# Side-chain replacements in a nanobody against a MafI family immunity protein

Target, a MafI family immunity protein: MDWDELNGKLRGVVLEVAHLLLPAEVQDIWEYIDYDEPGLAFETLCTQLHEHDSVVSADTVGRLREVGSAMDLEPRQWQILRVSN

Starting nanobody binder, numbered sequentially along the chain: QVQLQESGGGLVQPGGSLRLSCAASGSTSGIFLMGWYRQPPGKQREWVATIKSDGTAAYADSVKGRFAISRDNAKNTVYLQMNDLKPEDTAVYYCNAMLRTDESWGQGTQVTVSS

Computed backbone of the complex, before any changes:
Amino acid sequence: MDWDELNGKLRGVVLEVAHLLLPAEVQDIWEYIDYDEPGLAFETLCTQLHEHDSVVSADTVGRLREVGSAMDLEPRQWQILRVSN
Amino acid sequence: QVQLQESGGGLVQPGGSLRLSCAASGSTSGIFLMGWYRQPPGKQREWVATIKSDGTAAYADSVKGRFAISRDNAKNTVYLQMNDLKPEDTAVYYCNAMLRTDESWGQGTQVTVSS
Repeated sequence: MDWDELNGKLRGVVLEVAHLLLPAEVQDIWEYIDYDEPGLAFETLCTQLHEHDSVVSADTVGRLREVGSAMDLEPRQWQILRVSN
Repeated sequence: QVQLQESGGGLVQPGGSLRLSCAASGSTSGIFLMGWYRQPPGKQREWVATIKSDGTAAYADSVKGRFAISRDNAKNTVYLQMNDLKPEDTAVYYCNAMLRTDESWGQGTQVTVSS
């Protein structure tokens, strides 16, 4: 997966879950991607979803796993999220 | 405060098309995301598509290639063009707008895809 594809997938997940986040968080995460900080953007995204006690779908976790794994990030970042059945 | 009004829903046959509109009114200058969600009968609300003020858009896998979201910034209106409609697209469609400090939801418009 190249960097343009990874950033596209990451932006897609941010837009998918934006309603579970505060507006300022969405803007910060988006800015991190714009300034070539996709790792920070991903970590912030997962951390804020967790801090809000958000419930996400299994499909959403799958997209997070794909992106996080492509960056060799720690799996616990998405594995701690609450998943709806 | 922002108020959202959806329109364009209705009954359509499989393979047909509909265009949904969501007009924003009120203090609209701060809107940076608008999106569509849907709630099928007896199911939880699910994400359909979102568009950012710069035109960047994302779609749920189930609608990619069939649905297109677009935005008229001058009218503070977002559209959802729905093509090749299927019975599983039957749902109440809700518009959402995200502002800097707040979020607003429309009241929904029914889309029914049936023979």

None of these binders was made or tested, so all structures and binding effects are computed predictions.

1. Binder F32, in CDR1, packs against target P23, V26 and Q27. Is F32Y favourable or unfavourable for binding?

Prediction: Unfavourable. Tyrosine keeps V26 and Q27 but loses P23. Its added hydroxyl finds no hydrogen-bond partner on the target, and may shift the ring off this largely nonpolar helical patch.

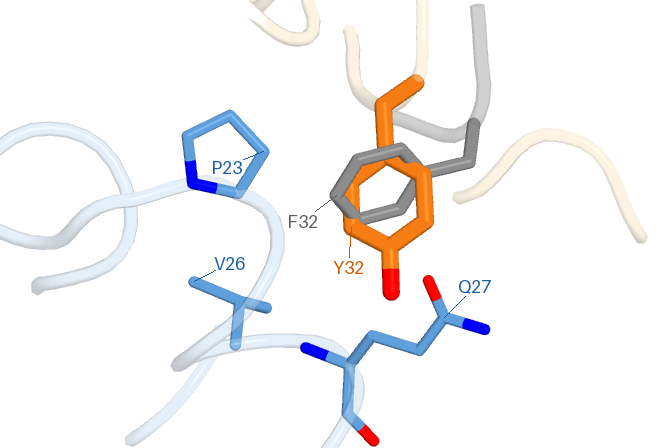
F32Y beside target P23, V26 and Q27, with the old side chain in gray, the new one in orange and target residues in blue. Throughout, dashed lines are the polar contacts of just the one model drawn; only those that persist from model to model count as bonds in the text.

2. Binder T56, in CDR2, rests against target W30. Which binds more strongly, the T56V mutant or the starting design?

Prediction: Neither; they look equivalent, and the replacement is not kept. Valine also rests against W30. The two side chains have nearly the same branched shape, which suggests that the threonine hydroxyl adds little here.

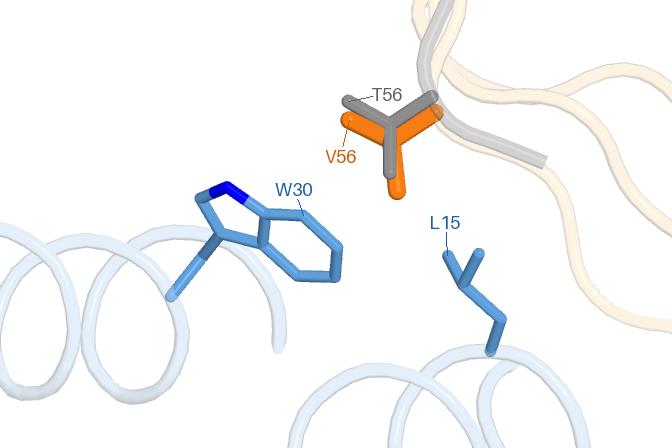
T56V with target L15 and W30.

3. Binder L33, in CDR1, contacts target L15. What consequence does L33F have for binding?

Prediction: Binding becomes weaker. Phenylalanine reaches V26 and W30 as well as L15, but binder F32 loses target P23, and binder T50 loses its hydrogen bond to the L15 backbone. The larger ring probably makes its own contacts at the expense of its neighbours.

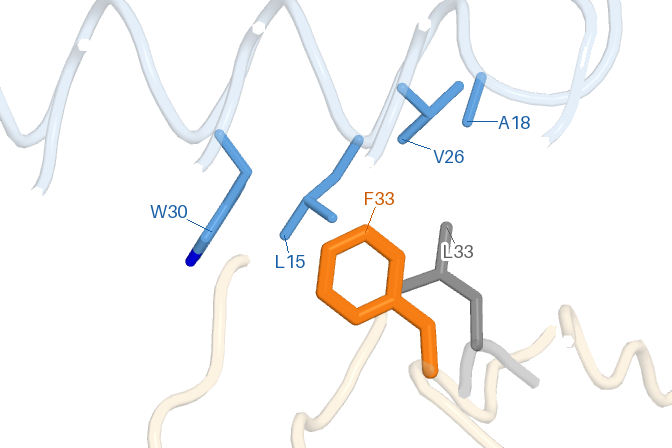
L33F with target L15, A18, V26 and W30.

4. Binder T50, in CDR2, packs against target L15 and hydrogen-bonds to its backbone. How does T50M affect the thermodynamic favourability of binding?

Prediction: It is essentially unaffected, so the starting design stays. Methionine cannot make that hydrogen bond and only grazes L15 and H19. Binder F32 moves from target P23 to W30, binder T56 moves from W30 to L15, and binder W47 gains packing on H19 while binder Y37 loses its hydrogen bond to it. These gains and losses may roughly cancel.

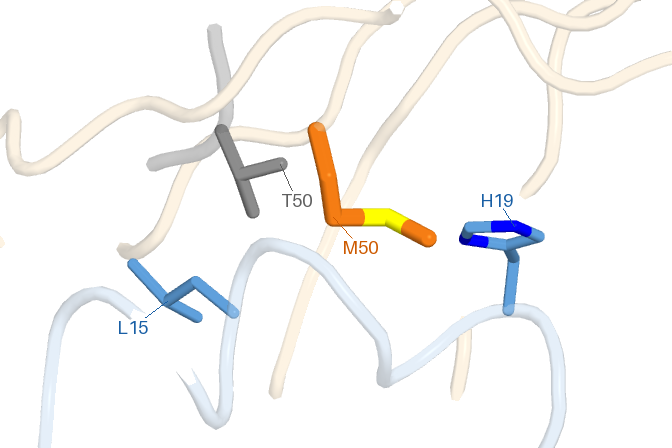
T50M with target L15 and H19.

5. Binder M98, in CDR3, sits against target A18, P23 and V26. Would M98W tighten or loosen the grip on the target?

Prediction: Loosen it. The mutant's binding arrangement is too uncertain for its contacts to be read. One possibility is that flexible methionine fits among these nonpolar residues in a way that a bulky, rigid indole cannot.

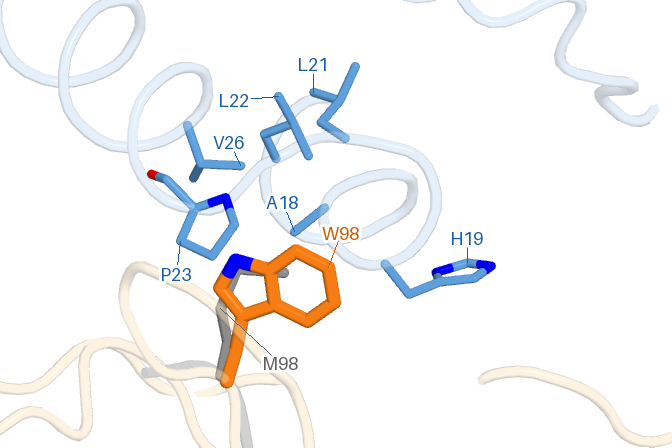
M98W with target A18, H19, L21, L22, P23 and V26.

6. Binder K52, in CDR2, lies against target W30. How does K52V change binding?

Prediction: It boosts binding greatly, and this mutant becomes the best design so far. Valine contacts both L15 and W30, plausibly suiting that hydrophobic surface better than a charged lysine. Binder F32 trades target P23 for W30, and binder D54 gains a hydrogen bond to W30, though it also comes close to the like-charged target D34. The gain comes despite binder L33 losing its packing on L15 and binder T50 its hydrogen bond there.

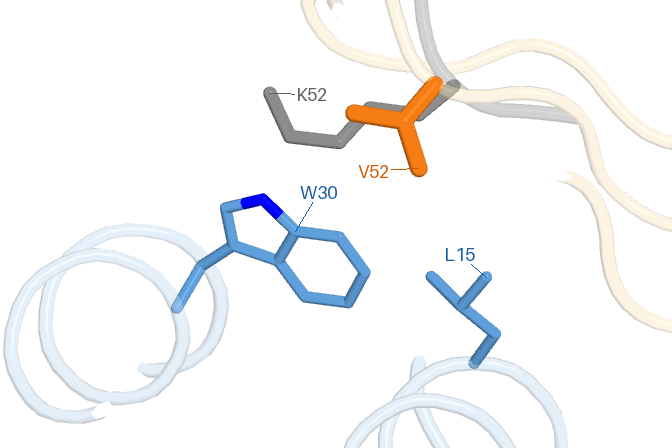
K52V with target L15 and W30.

7. In the K52V design, binder V52 touches target L15 and W30. Is V52L favourable or unfavourable for binding?

Prediction: Strongly unfavourable. Leucine touches the same residues, but binder D54 loses its hydrogen bond to W30 and moves away from target D34. Hydrophobicity alone is evidently not enough at position 52. Leucine's shape may disturb the way CDR2 sits against W30.

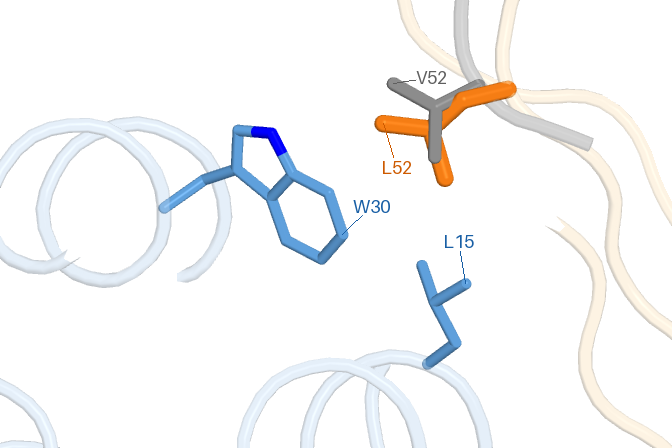
V52L with target L15 and W30.

8. Binder F32 now packs against target V26, Q27 and W30. Which binds more strongly, the F32R mutant or the best design so far?

Prediction: The best design so far, by a wide margin. Arginine keeps Q27 and forms a salt bridge with target D34, but gives up V26 and W30. Binder R100 gains a salt bridge with target E31 and binder L33 regains L15, while binder D54 loses its hydrogen bond to W30. The new charge pairs apparently cannot replace a phenyl ring on this surface.

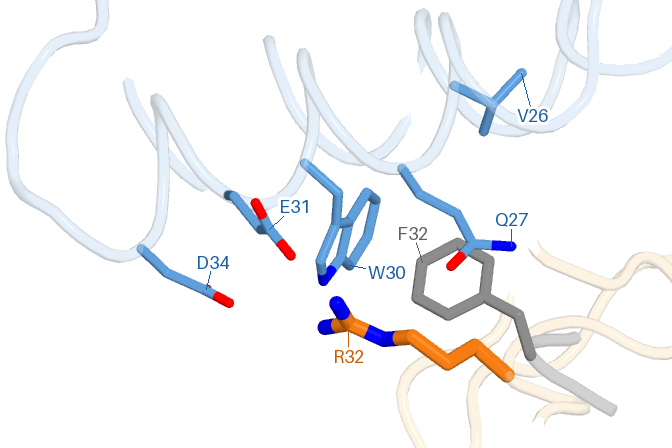
F32R with target V26, Q27, W30, E31 and D34.

9. With valine at position 52, binder T50 still packs against target L15 but lacks the hydrogen bond to it. What consequence does T50M have in this setting?

Prediction: Binding becomes weaker. Methionine makes only glancing contact with L15. Binder L33 regains that residue, but binder R100 loses both its hydrogen bond and its packing with target Q27. The long side chain again seems a poor match for L15, this time with less to offset it. A replacement that looks neutral in one design can be costly in another.

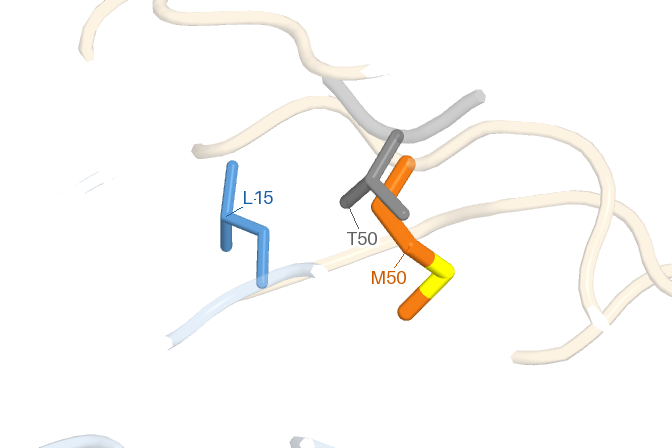
T50M with target L15.

10. Binder F32 contacts target V26, Q27 and W30 in the K52V design. How does F32Y affect the thermodynamic favourability of binding here?

Prediction: It goes down. Tyrosine keeps Q27 and W30 and even hydrogen-bonds to W30, but it loses V26, and binder R100 loses its hydrogen bond to Q27. As in the starting design, the hydroxyl seems to cost the ring some nonpolar packing, and finding a polar partner does not repay that.

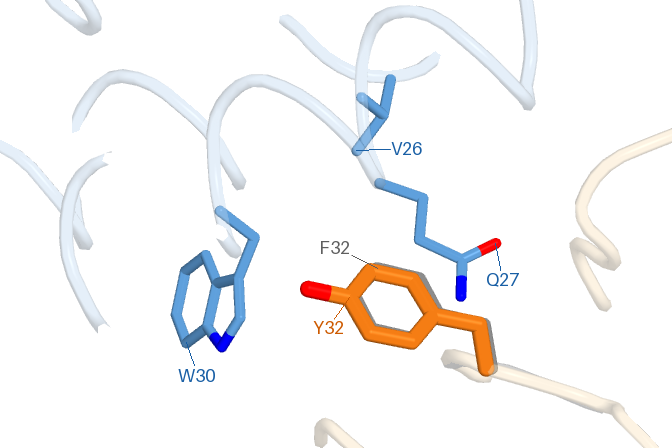
F32Y with target V26, Q27 and W30.

11. Binder L99, in CDR3, only brushes target P23 and Q27. Would L99R tighten or loosen the grip?

Prediction: Tighten it, making K52V+L99R the best design so far. Arginine itself merely skims P23, so its direct contacts do not explain the gain. Binder R100 exchanges its hydrogen bond to target Q27 for a salt bridge with target E31, and binder L33 regains target L15. The benefit may be indirect, through the position of the loop or extra positive charge facing an acidic target.

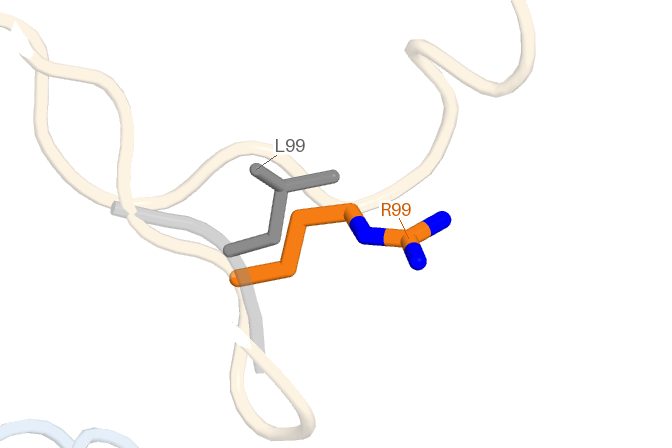
L99R, with no target residue close enough to be drawn.

12. Binder R100, in CDR3, forms salt bridges with target D28 and E31, packs against A24 and Q27, and shares a backbone-to-backbone hydrogen bond with A24. Briefly, how does R100S change binding?

Prediction: It erodes binding. Only the backbone hydrogen bond survives, and binder D54 also stops packing against target W30. Serine has neither the reach nor the charge to engage the acidic pair, which probably accounts for the loss.

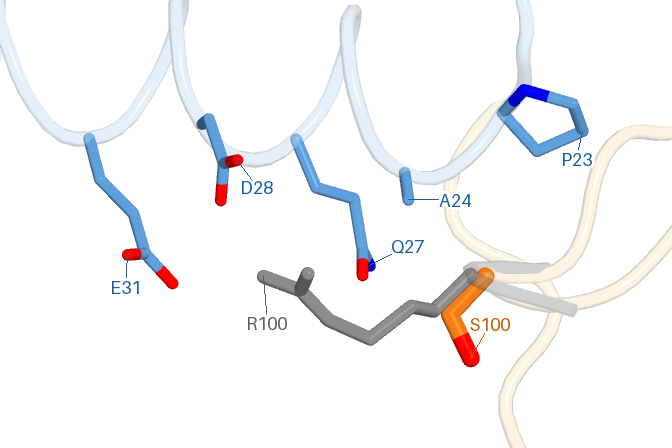
R100S with target P23, A24, Q27, D28 and E31.

13. In K52V+L99R, binder V52 still contacts target L15 and W30. Is V52L favourable or unfavourable in this design?

Prediction: Unfavourable. Leucine keeps both contacts, while binder M98 gains target A18 and binder R100 hydrogen-bonds to target Q27. However, binder F32 loses W30, binder L33 loses L15, and binder D54 again loses its hydrogen bond to W30. That recurring loss supports the idea that leucine unsettles CDR2.

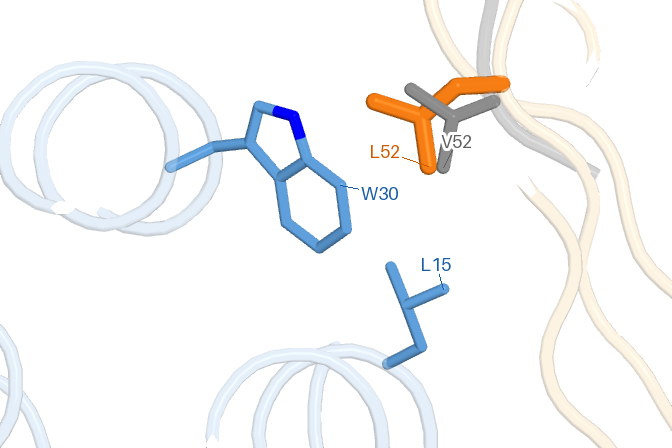
V52L in the design carrying L99R, with target L15 and W30.

14. Binder L33 packs against target L15 in the best design so far. Which binds more strongly, that design or its L33V mutant?

Prediction: Neither; they look equivalent, and leucine is retained. The shorter valine leaves L15 and just grazes target V26. Binder M98 shifts from V26 to target A18, and binder D54 loses its packing on target W30. The L33 contact comes and goes between mutants, so it probably carries little of the interface.

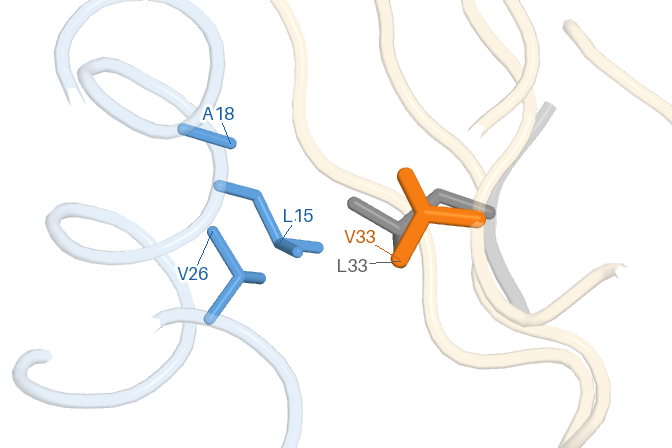
L33V with target L15, A18 and V26.

15. Binder D54, in CDR2, hydrogen-bonds to target W30 and packs against it, but lies near the like-charged target D34. What consequence does D54L have for binding?

Prediction: Binding becomes weaker. Leucine removes the charge conflict but makes no lasting contact with the target. Binder M98 gains target A18, while binder F32 loses W30, binder L33 loses target L15, and binder R100 loses its salt bridge with target E31. The aspartate's hold on W30 seems to be worth more than the repulsion costs.

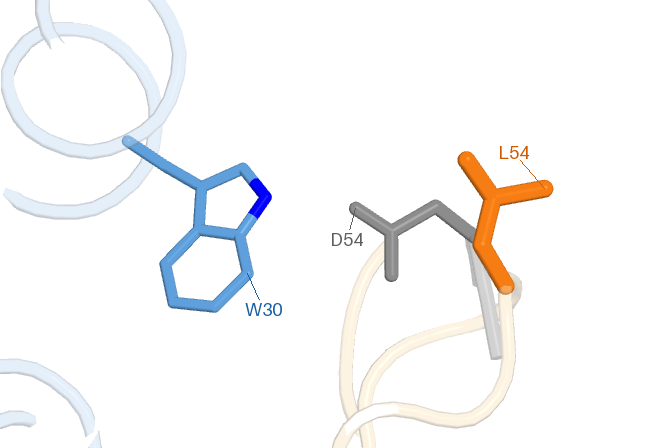
D54L with target W30.

16. Binder D54 again starts out hydrogen-bonded to and packed against target W30, close to target D34. How does D54F affect the thermodynamic favourability of binding?

Prediction: It goes down. Phenylalanine could in principle stack on tryptophan, but it finds no stable contact. Binder R100 loses its salt bridge with target E31, and binder D61 approaches the like-charged target D59. Together with D54L, this suggests that the position calls for a hydrogen-bond acceptor rather than hydrophobic bulk.

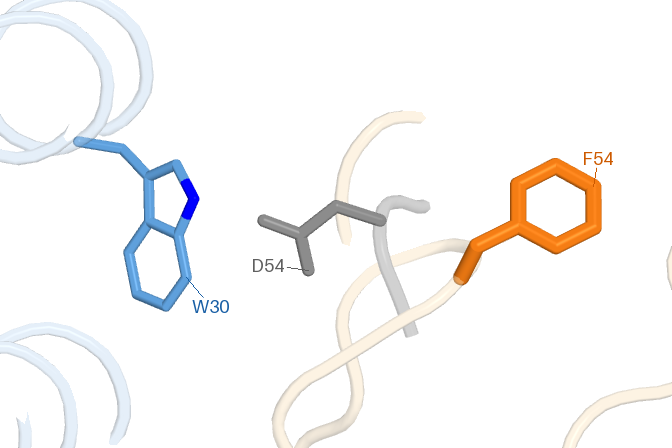
D54F with target W30.

17. Binder V52 rests against target L15 and W30 in K52V+L99R. Would V52F tighten or loosen the grip?

Prediction: Tighten it, and the replacement is kept. Phenylalanine contacts both residues, and binder D54 keeps the hydrogen bond to W30 that it loses with leucine. Binder F32 returns from W30 to target P23, binder M98 moves from target V26 to A18, binder R100 hydrogen-bonds to target Q27, and binder L33 leaves L15. Since phenylalanine is larger than leucine, shape probably matters more than size here, with a flat ring fitting well beside the indole.

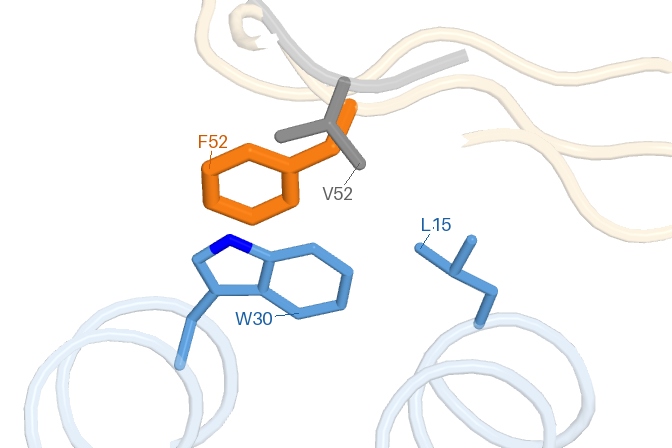
V52F with target L15 and W30.

The best design overall is K52F+L99R relative to the start. It is predicted to bind far more strongly than the starting nanobody, and its interface is modelled with confidence.

Final binder: QVQLQESGGGLVQPGGSLRLSCAASGSTSGIFLMGWYRQPPGKQREWVATIFSDGTAAYADSVKGRFAISRDNAKNTVYLQMNDLKPEDTAVYYCNAMRRTDESWGQGTQVTVSS

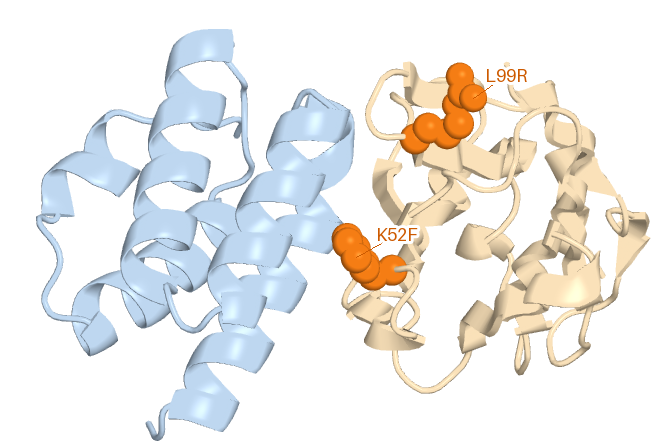
The whole final complex, with the target in pale blue, the binder in pale orange and the side chains that differ from the start as orange spheres.

Against this target, the predictions favor a binder that covers a mostly helical, hydrophobic patch and pairs with the acidic residues beside it. Target L15 and W30 are best met by phenylalanine at binder position 52, with valine next, while leucine and lysine do much less well. Binder D54 supplies a hydrogen bond to W30 and is worth keeping despite the nearby target D34. Phenylalanine at binder position 32 and methionine at 98 cover target A18, P23, V26 and Q27 between them.

In CDR3, the predictions favor arginine at position 100, which reaches target A24, Q27, D28 and in some designs E31, and arginine at 99, whose benefit seems indirect. Compact threonine suits binder position 50, and valine is tolerated at 33 and 56. Binder Y37, W47, A58 and D61 also meet the target, at H19, L15 and E16, G12 and L15, and R63 respectively, but their importance is untested.

The replacements to avoid, by these predictions, are tyrosine or arginine at binder position 32, large rings at 33 or 98, methionine at 50, leucine at 52, hydrophobic side chains at 54 and serine at 100.